The starting design is a 75-residue minibinder set against a Rieske [2Fe-2S] domain-containing protein from the Terrabacteria group.

Target: MGKHIIGPVGQFSDGTVKIVDLEGKSVGIVCTGGKFYALRNLCPHQGGPACGGIFPTLKAAIQANGRIVEYNDYEEPVVSCPWHGWEFDVKTGECLADRTRRIAVYDATIENDSVIVTIP

Starting design: VYVVYAYEPDNNPNTLRRIGRRRRVRARRRGRRVTADVRLPDGRPVSVVFTPAADDDDDVFVADVDGLTLILRRQ

A model of the two together, with the target as the first chain:
């Protein structure tokens, strides 16, 4: 189990993903909503970069007349692999298209104004 | 050209969460119904009959299959 200092909180912009190598693993450091998340940057589909970008979840509201209004839910962000567009919940690593698949989620914390990621 | 999305119920009422990527499908329209062969998120191919989401909607069609809501949109 290794703690890794990624960098000062102030060097990260909201809505960004930084890719780092930690213990031989490609890891996406996600900064969104004032929080940090760390996810394995390896898509279970065909091995592509799972953390290719951060996006809101797409949702659809059903109106009383039956019309459907699509909207973005920024409270439920995903990362997306650019190879085939697979999306993973940033908080859980779960693939939205196939709940039997997920990417690893690592503990990401802020200590003394630095982002710390722990690899088990 | 039509595209289809698969949705599941969201925790919020009257709200759906997309669980499948969009797929282009060939569809056949007969009046107010549209038929298309669709691959479900679990990989099964199904032939689906869609109806308009609302009475006056010519662009958005819906069907319920195995607990999922499929939304077909004319491009």

The binder's second strand pairs with a target strand, with Leu16 and Arg18 hydrogen bonding through their backbones to the target's Ala60 and Leu58. Salt bridges surround this pairing, and the binder loop from Ala53 to Asp57 lies against the target's Gly66, Arg67 and Ile68.

All structures and binding changes here are computed predictions, not observations. Each trial swaps binder residues in the template, meaning the best design so far.

## Trial 1: Position 73

We begin with arginine 73 to glutamine. The arginine forms a salt bridge with the target's Glu70.

The swap likely makes a poorer binder than the template. The complex can no longer be modelled reliably, so the new contacts are unknown, but a neutral glutamine could not keep the charge pairing.

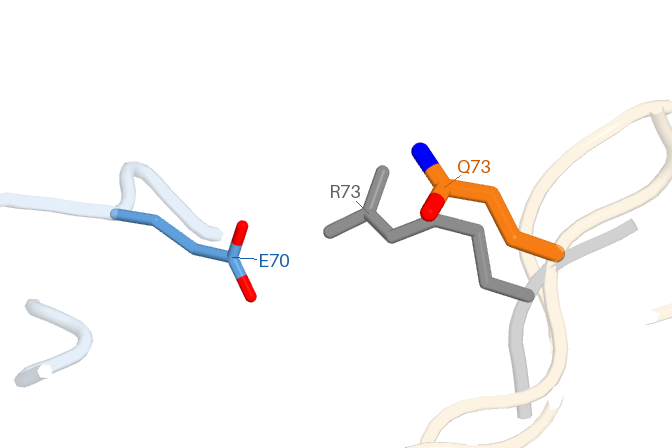
Arginine 73 to glutamine near Glu70, with the old side chain gray, the new one orange and target residues blue. In every panel, a dashed line is a polar contact in that particular model; the description keeps to bonds found in a majority of the models.

## Trial 2: Position 57

Aspartate 57 to asparagine alters a loop residue that pairs with the target's Arg67.

Against the template, the predicted hold is looser. Asn57 finds no lasting partner, and the binder's Ala53 leaves the target's Ile68. The side chains are similar in shape, so the missing charge probably matters.

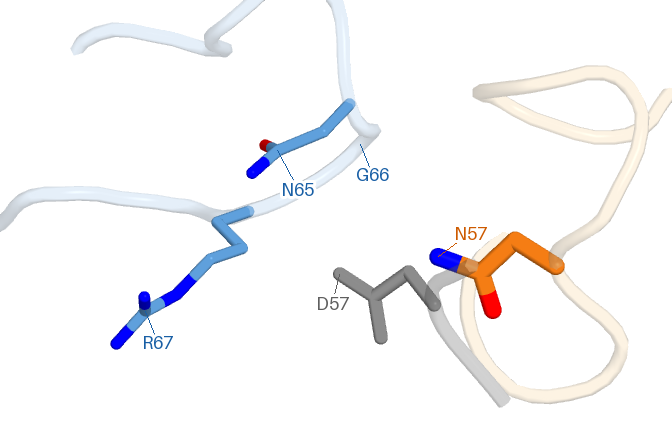
Aspartate 57 to asparagine, with the target's Asn65, Gly66 and Arg67.

## Trial 3: Positions 54 and 73

Alanine 54 to arginine comes with arginine 73 to glutamate. Ala54 rests against the target's Gly66 and Arg67, while Arg73 pairs with Glu70.

This complex is predicted to bind less tightly. Arg54 only grazes the target's Asn65, Glu73 has no stable contact, and the binder's Asp56 and Asp57 both lose Arg67. Each swap puts a charge near a like one on the target, so either could be responsible.

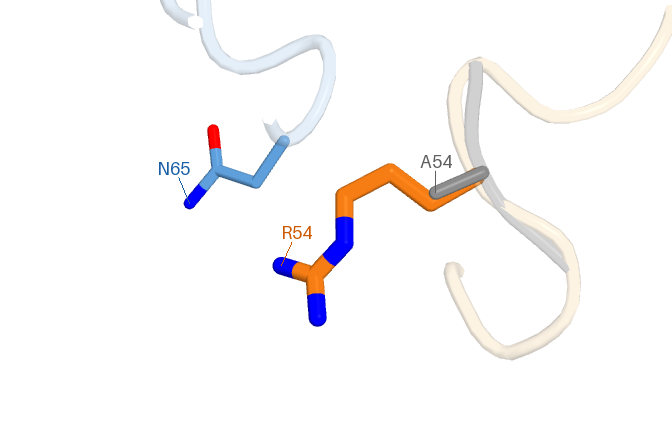
Alanine 54 to arginine near the target's Asn65, with the old binder laid onto the new pose.

## Trial 4: Positions 7 and 17

Next are tyrosine 7 to tryptophan and arginine 17 to lysine. Tyr7 touches the target's Ala60 and hydrogen bonds to Glu70. Arg17 lies against Thr57 and forms salt bridges with Glu76 and Asp89.

With these swaps, the binder is predicted to hold more firmly, and it becomes the template. Trp7 spreads across the target's Leu58, Lys59, Ala60 and Glu70. Lys17 keeps Thr57 and Glu76, gives up Asp89, and adds Lys59 and Leu96. Broader packing may outweigh the lost polar bonds, though the credit cannot be divided.

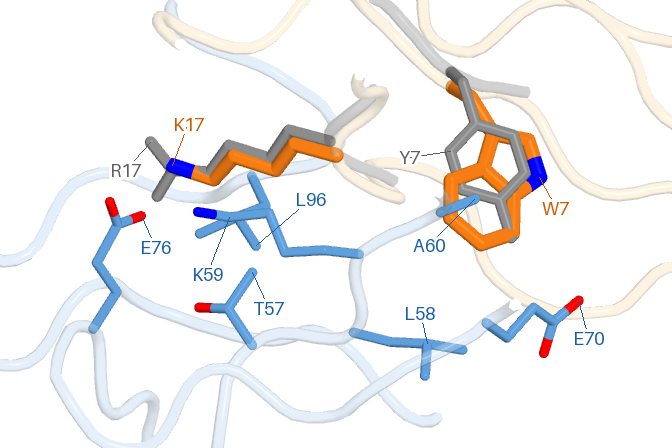
Tyrosine 7 to tryptophan and arginine 17 to lysine, with the target's Thr57 through Ala60, Glu70, Glu76 and Leu96.

## Trial 5: Position 18

Arginine 18 to glutamate reverses a charge. Besides bonding to and resting on the target's Leu58, the arginine forms a salt bridge with Glu87.

The result is likely a poorer binder. The Leu58 contacts survive, but Glu18 now sits near Glu87, probably turning attraction into repulsion.

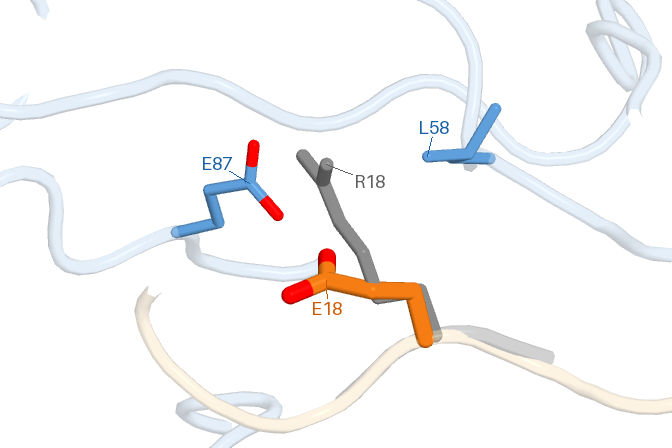
Arginine 18 to glutamate, with the target's Leu58 and Glu87.

## Trial 6: Positions 8 and 41

Glutamate 8 to tyrosine accompanies proline 41 to glutamate. Glu8 pairs with the target's Arg99, and Pro41 leans on Ala97.

The predicted hold is far looser than the template's. Tyr8 merely brushes the target's Leu96 and Arg99, and Glu41 skims Trp86 and Ala97. The lost salt bridge is a plausible cause, but neither swap is tested alone.

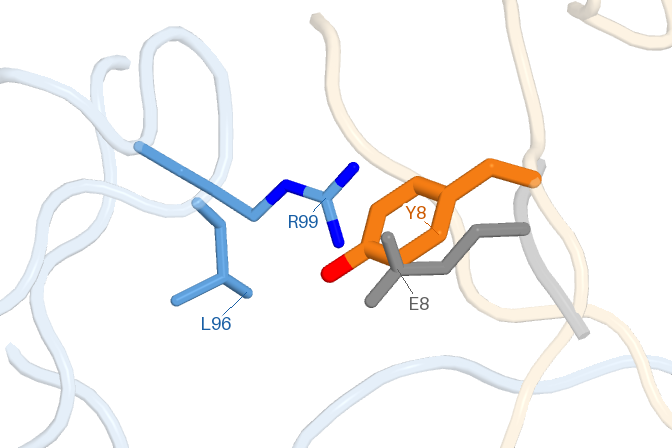
Glutamate 8 to tyrosine, with the target's Leu96 and Arg99.

## Trial 7: Positions 7 and 14

Here we have tryptophan 7 to tyrosine and asparagine 14 to glycine. Trp7 covers the target's Leu58 through Ala60 and Glu70, while Asn14 makes a backbone hydrogen bond with Ile62.

The modelled complex binds less tightly. Tyr7 regains its bond to Glu70 but loses Leu58 and Lys59, and Gly14 keeps the backbone bond. The smaller ring may be the cost, though glycine could also loosen the loop.

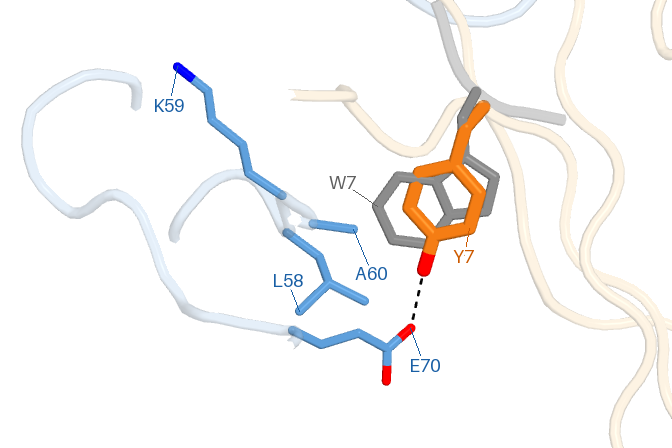
Tryptophan 7 to tyrosine, with the target's Leu58, Lys59, Ala60 and Glu70.

## Trial 8: Positions 17 and 53

Lysine 17 to valine is paired with alanine 53 to glycine. Lys17 touches the target's Thr57, Lys59 and Leu96 and pairs with Glu76. Ala53 lightly skims Asn65 through Ile68.

The binder is predicted to hold much less firmly. Val17 keeps only Thr57 and Lys59, and Gly53 loses steady contact. Valine seems to lack the necessary reach and charge, although the glycine may contribute.

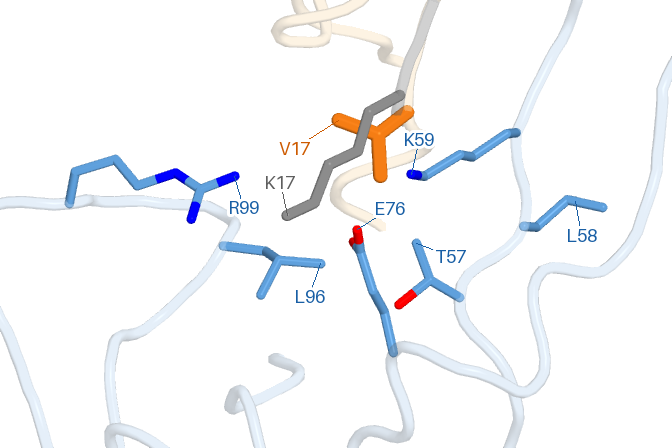
Lysine 17 to valine, with target residues including Thr57, Lys59, Glu76 and Leu96.

## Trial 9: Position 15

Threonine 15 to histidine changes a strand residue lying against the target's Lys59 and Tyr71.

This is likely a better binder, and it becomes the template. His15 trades Lys59 for Ala61 and both touches and hydrogen bonds to Tyr71. A flat ring with polar nitrogens probably suits the tyrosine because it can do both jobs.

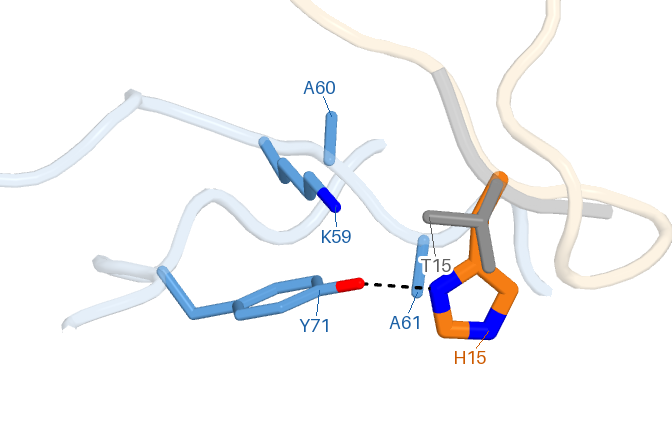
Threonine 15 to histidine, with the target's Lys59, Ala60, Ala61 and Tyr71.

## Trial 10: Positions 14 and 41

Asparagine 14 to aspartate joins proline 41 to leucine. Asn14 bonds through its backbone to the target's Ile62, and Pro41 now only grazes Ala97.

The computed hold is looser than the template's. The new residues make the same contacts as the old, leaving the decline unexplained.

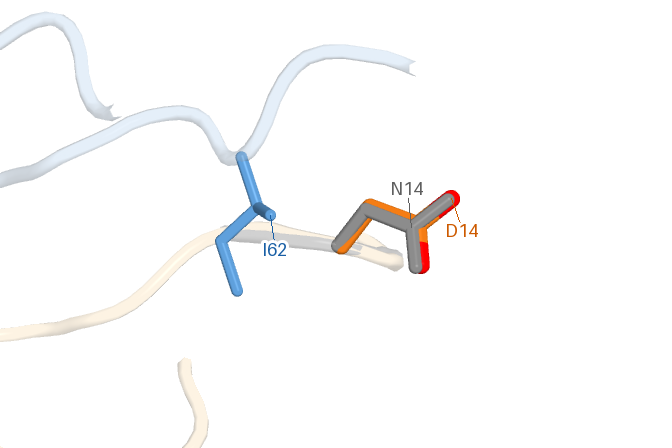
Asparagine 14 to aspartate, with the target's Ile62.

## Trial 11: Position 17

Lysine 17 to glutamine acts alone on the residue spanning the target's Thr57, Lys59, Glu76 and Leu96.

The complex is expected to bind far less tightly. Like valine, glutamine loses Glu76 and Leu96, and the binder's Arg21 also drops its hydrogen bond to the backbone of the target's His84. Lysine's charged tip and long hydrocarbon stem may both matter.

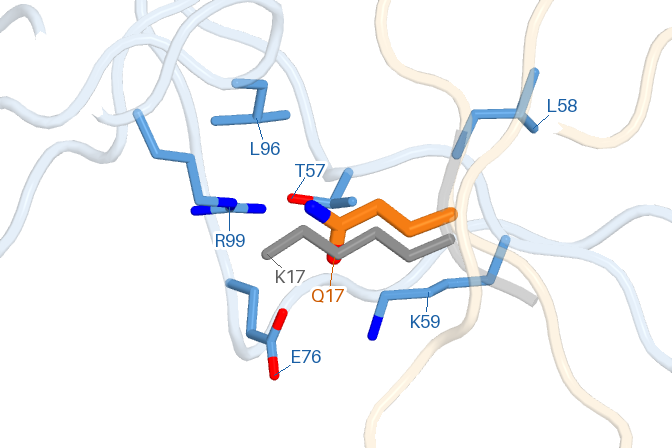
Lysine 17 to glutamine, with target residues including Thr57, Lys59, Glu76 and Leu96.

## Trial 12: Position 56

Aspartate 56 to serine replaces a salt bridge partner of the target's Arg67.

With serine, the modelled binder holds less firmly. Ser56 makes no persistent contact, and neighboring Asp57 loses Arg67 too. A less negative loop may be less attracted to that arginine.

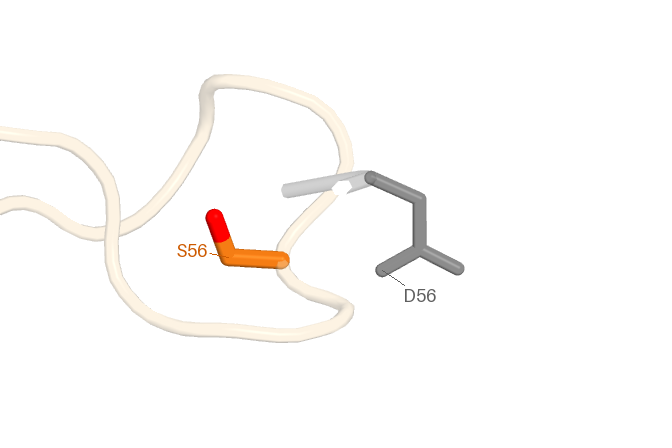
Aspartate 56 to serine, with the old binder laid onto the new pose and no target residue close enough to draw.

## Trial 13: Positions 14 and 62

Asparagine 14 to aspartate returns, alongside valine 62 to arginine. Asn14 has its backbone bond to the target's Ile62, and the binder's Val62 brushes the target's Ile68.

The pair likely makes a poorer binder. The backbone bond stays, Arg62 grazes the target's Ile62, and the binder's Ile19 slips off the target's Leu96. Both variants carrying Asp14 fare worse, but neither isolates it.

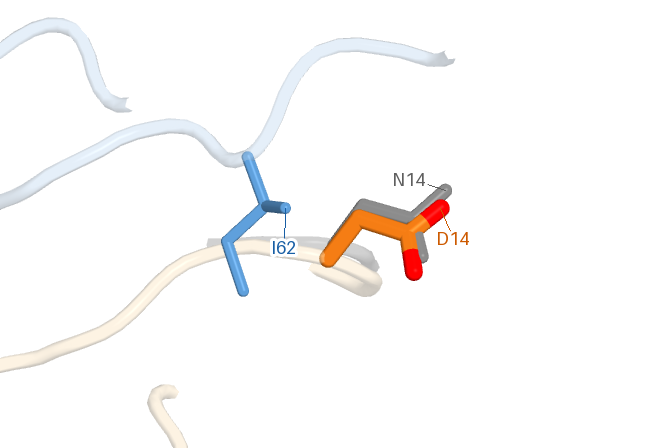
Asparagine 14 to aspartate, again with the target's Ile62.

## Trial 14: Position 16

Leucine 16 to serine falls in the paired strand, where the leucine bonds to the backbone of the target's Ala60 and nestles against Ile62.

The predicted hold is much looser, and no trustworthy arrangement of the complex emerges. Serine could still make backbone bonds, so the loss of hydrophobic packing is the likelier cause.

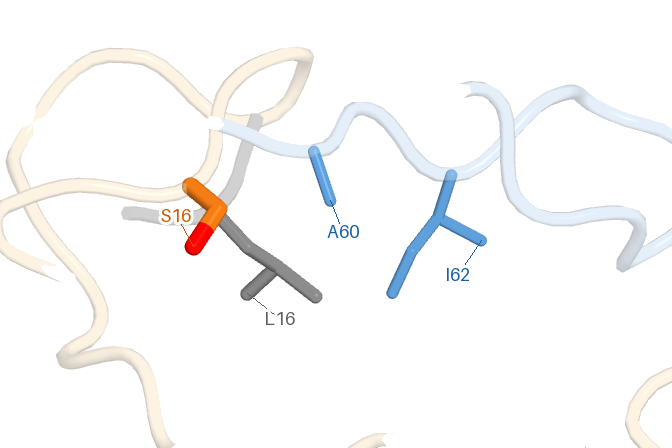
Leucine 16 to serine, with the target's Ala60 and Ile62.

## Trial 15: Positions 17 and 41

Lysine 17 to arginine comes with proline 41 to valine. Lys17 contacts the target's Thr57, Lys59, Glu76 and Leu96, while Pro41 skims Ala97.

The modelled complex binds far less tightly. Arg17 keeps only Thr57, pairs with Asp89 instead, and approaches the positive Arg99. The binder's Arg18 regains a bridge to the target's Glu87, which the template by now lacks. Val41 still skims Ala97 and may play a part, but positive charge alone seems insufficient at position 17.

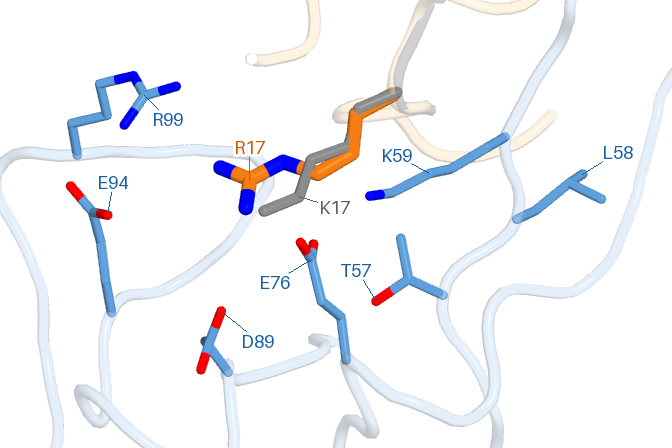
Lysine 17 to arginine, with target residues including Thr57, Glu76, Asp89 and Arg99.

## Trial 16: Position 56

Aspartate 56 to glutamate lengthens a side chain paired with the target's Arg67.

The binder is predicted to hold about as firmly, and the template stays. As with serine, both this position and Asp57 lose Arg67. Since only serine lowers predicted binding, the loop's negative charge may count for more than any particular salt bridge.

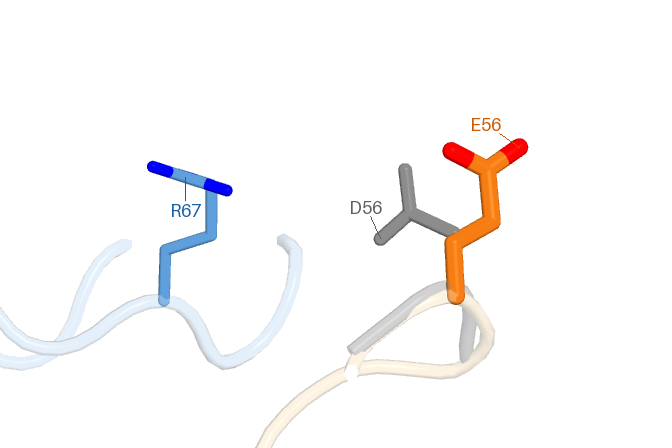
Aspartate 56 to glutamate, with the target's Arg67.

## Trial 17: Positions 10 and 18

Aspartate 10 to glutamate accompanies arginine 18 to lysine. Asp10 touches and pairs with the target's Lys59, close to the like-charged Glu76. Arg18 bonds to and rests on Leu58.

The result is likely a poorer binder. Both positions keep their contacts, and Lys18 adds a bridge to Glu87, but the binder's His15 loses the target's Ala61 and Tyr71. That more distant loss may outweigh the gain.

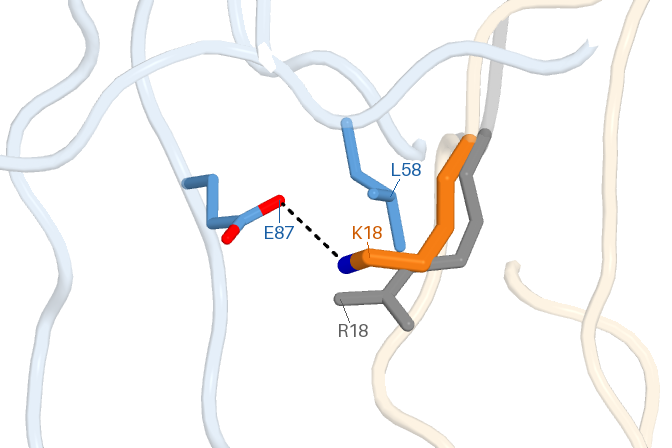
Arginine 18 to lysine, with the target's Leu58 and Glu87.

## The resulting design

The best design comes from trial 9 and carries tyrosine 7 to tryptophan, threonine 15 to histidine and arginine 17 to lysine. Its interface is confidently modelled, and it is predicted to bind far better than the start.

Final design: VYVVYAWEPDNNPNHLKRIGRRRRVRARRRGRRVTADVRLPDGRPVSVVFTPAADDDDDVFVADVDGLTLILRRQ

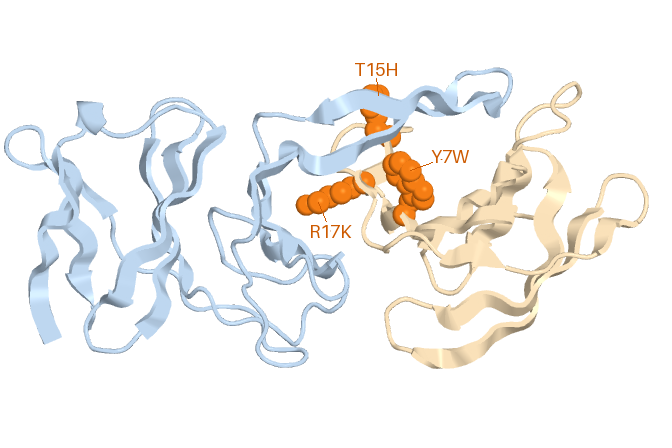
The final complex, with the target pale blue, the binder pale orange and the side chains changed from the start as orange spheres.

The predictions favor a binder strand paired with the target's Leu58 through Ile62, with side chains fitted to the surrounding surface. They favor a hydrophobic Leu16 against the target's Ile62, a hydrogen-bonding His15 ring against Tyr71, and Lys17 reaching both Glu76 and Leu96. A broad Trp7 ring over the target's Leu58 through Ala60 also appears helpful, though it is never tested alone.

Around this core, they favor complementary charges: Arg73 by the target's Glu70, acidic residues at 56 and 57 by Arg67, and probably Glu8 by Arg99. They argue against a small polar residue at 16, an acid at 18, and neutralizing that acidic loop. Even swaps that preserve charge, such as arginine for Lys17, call for caution.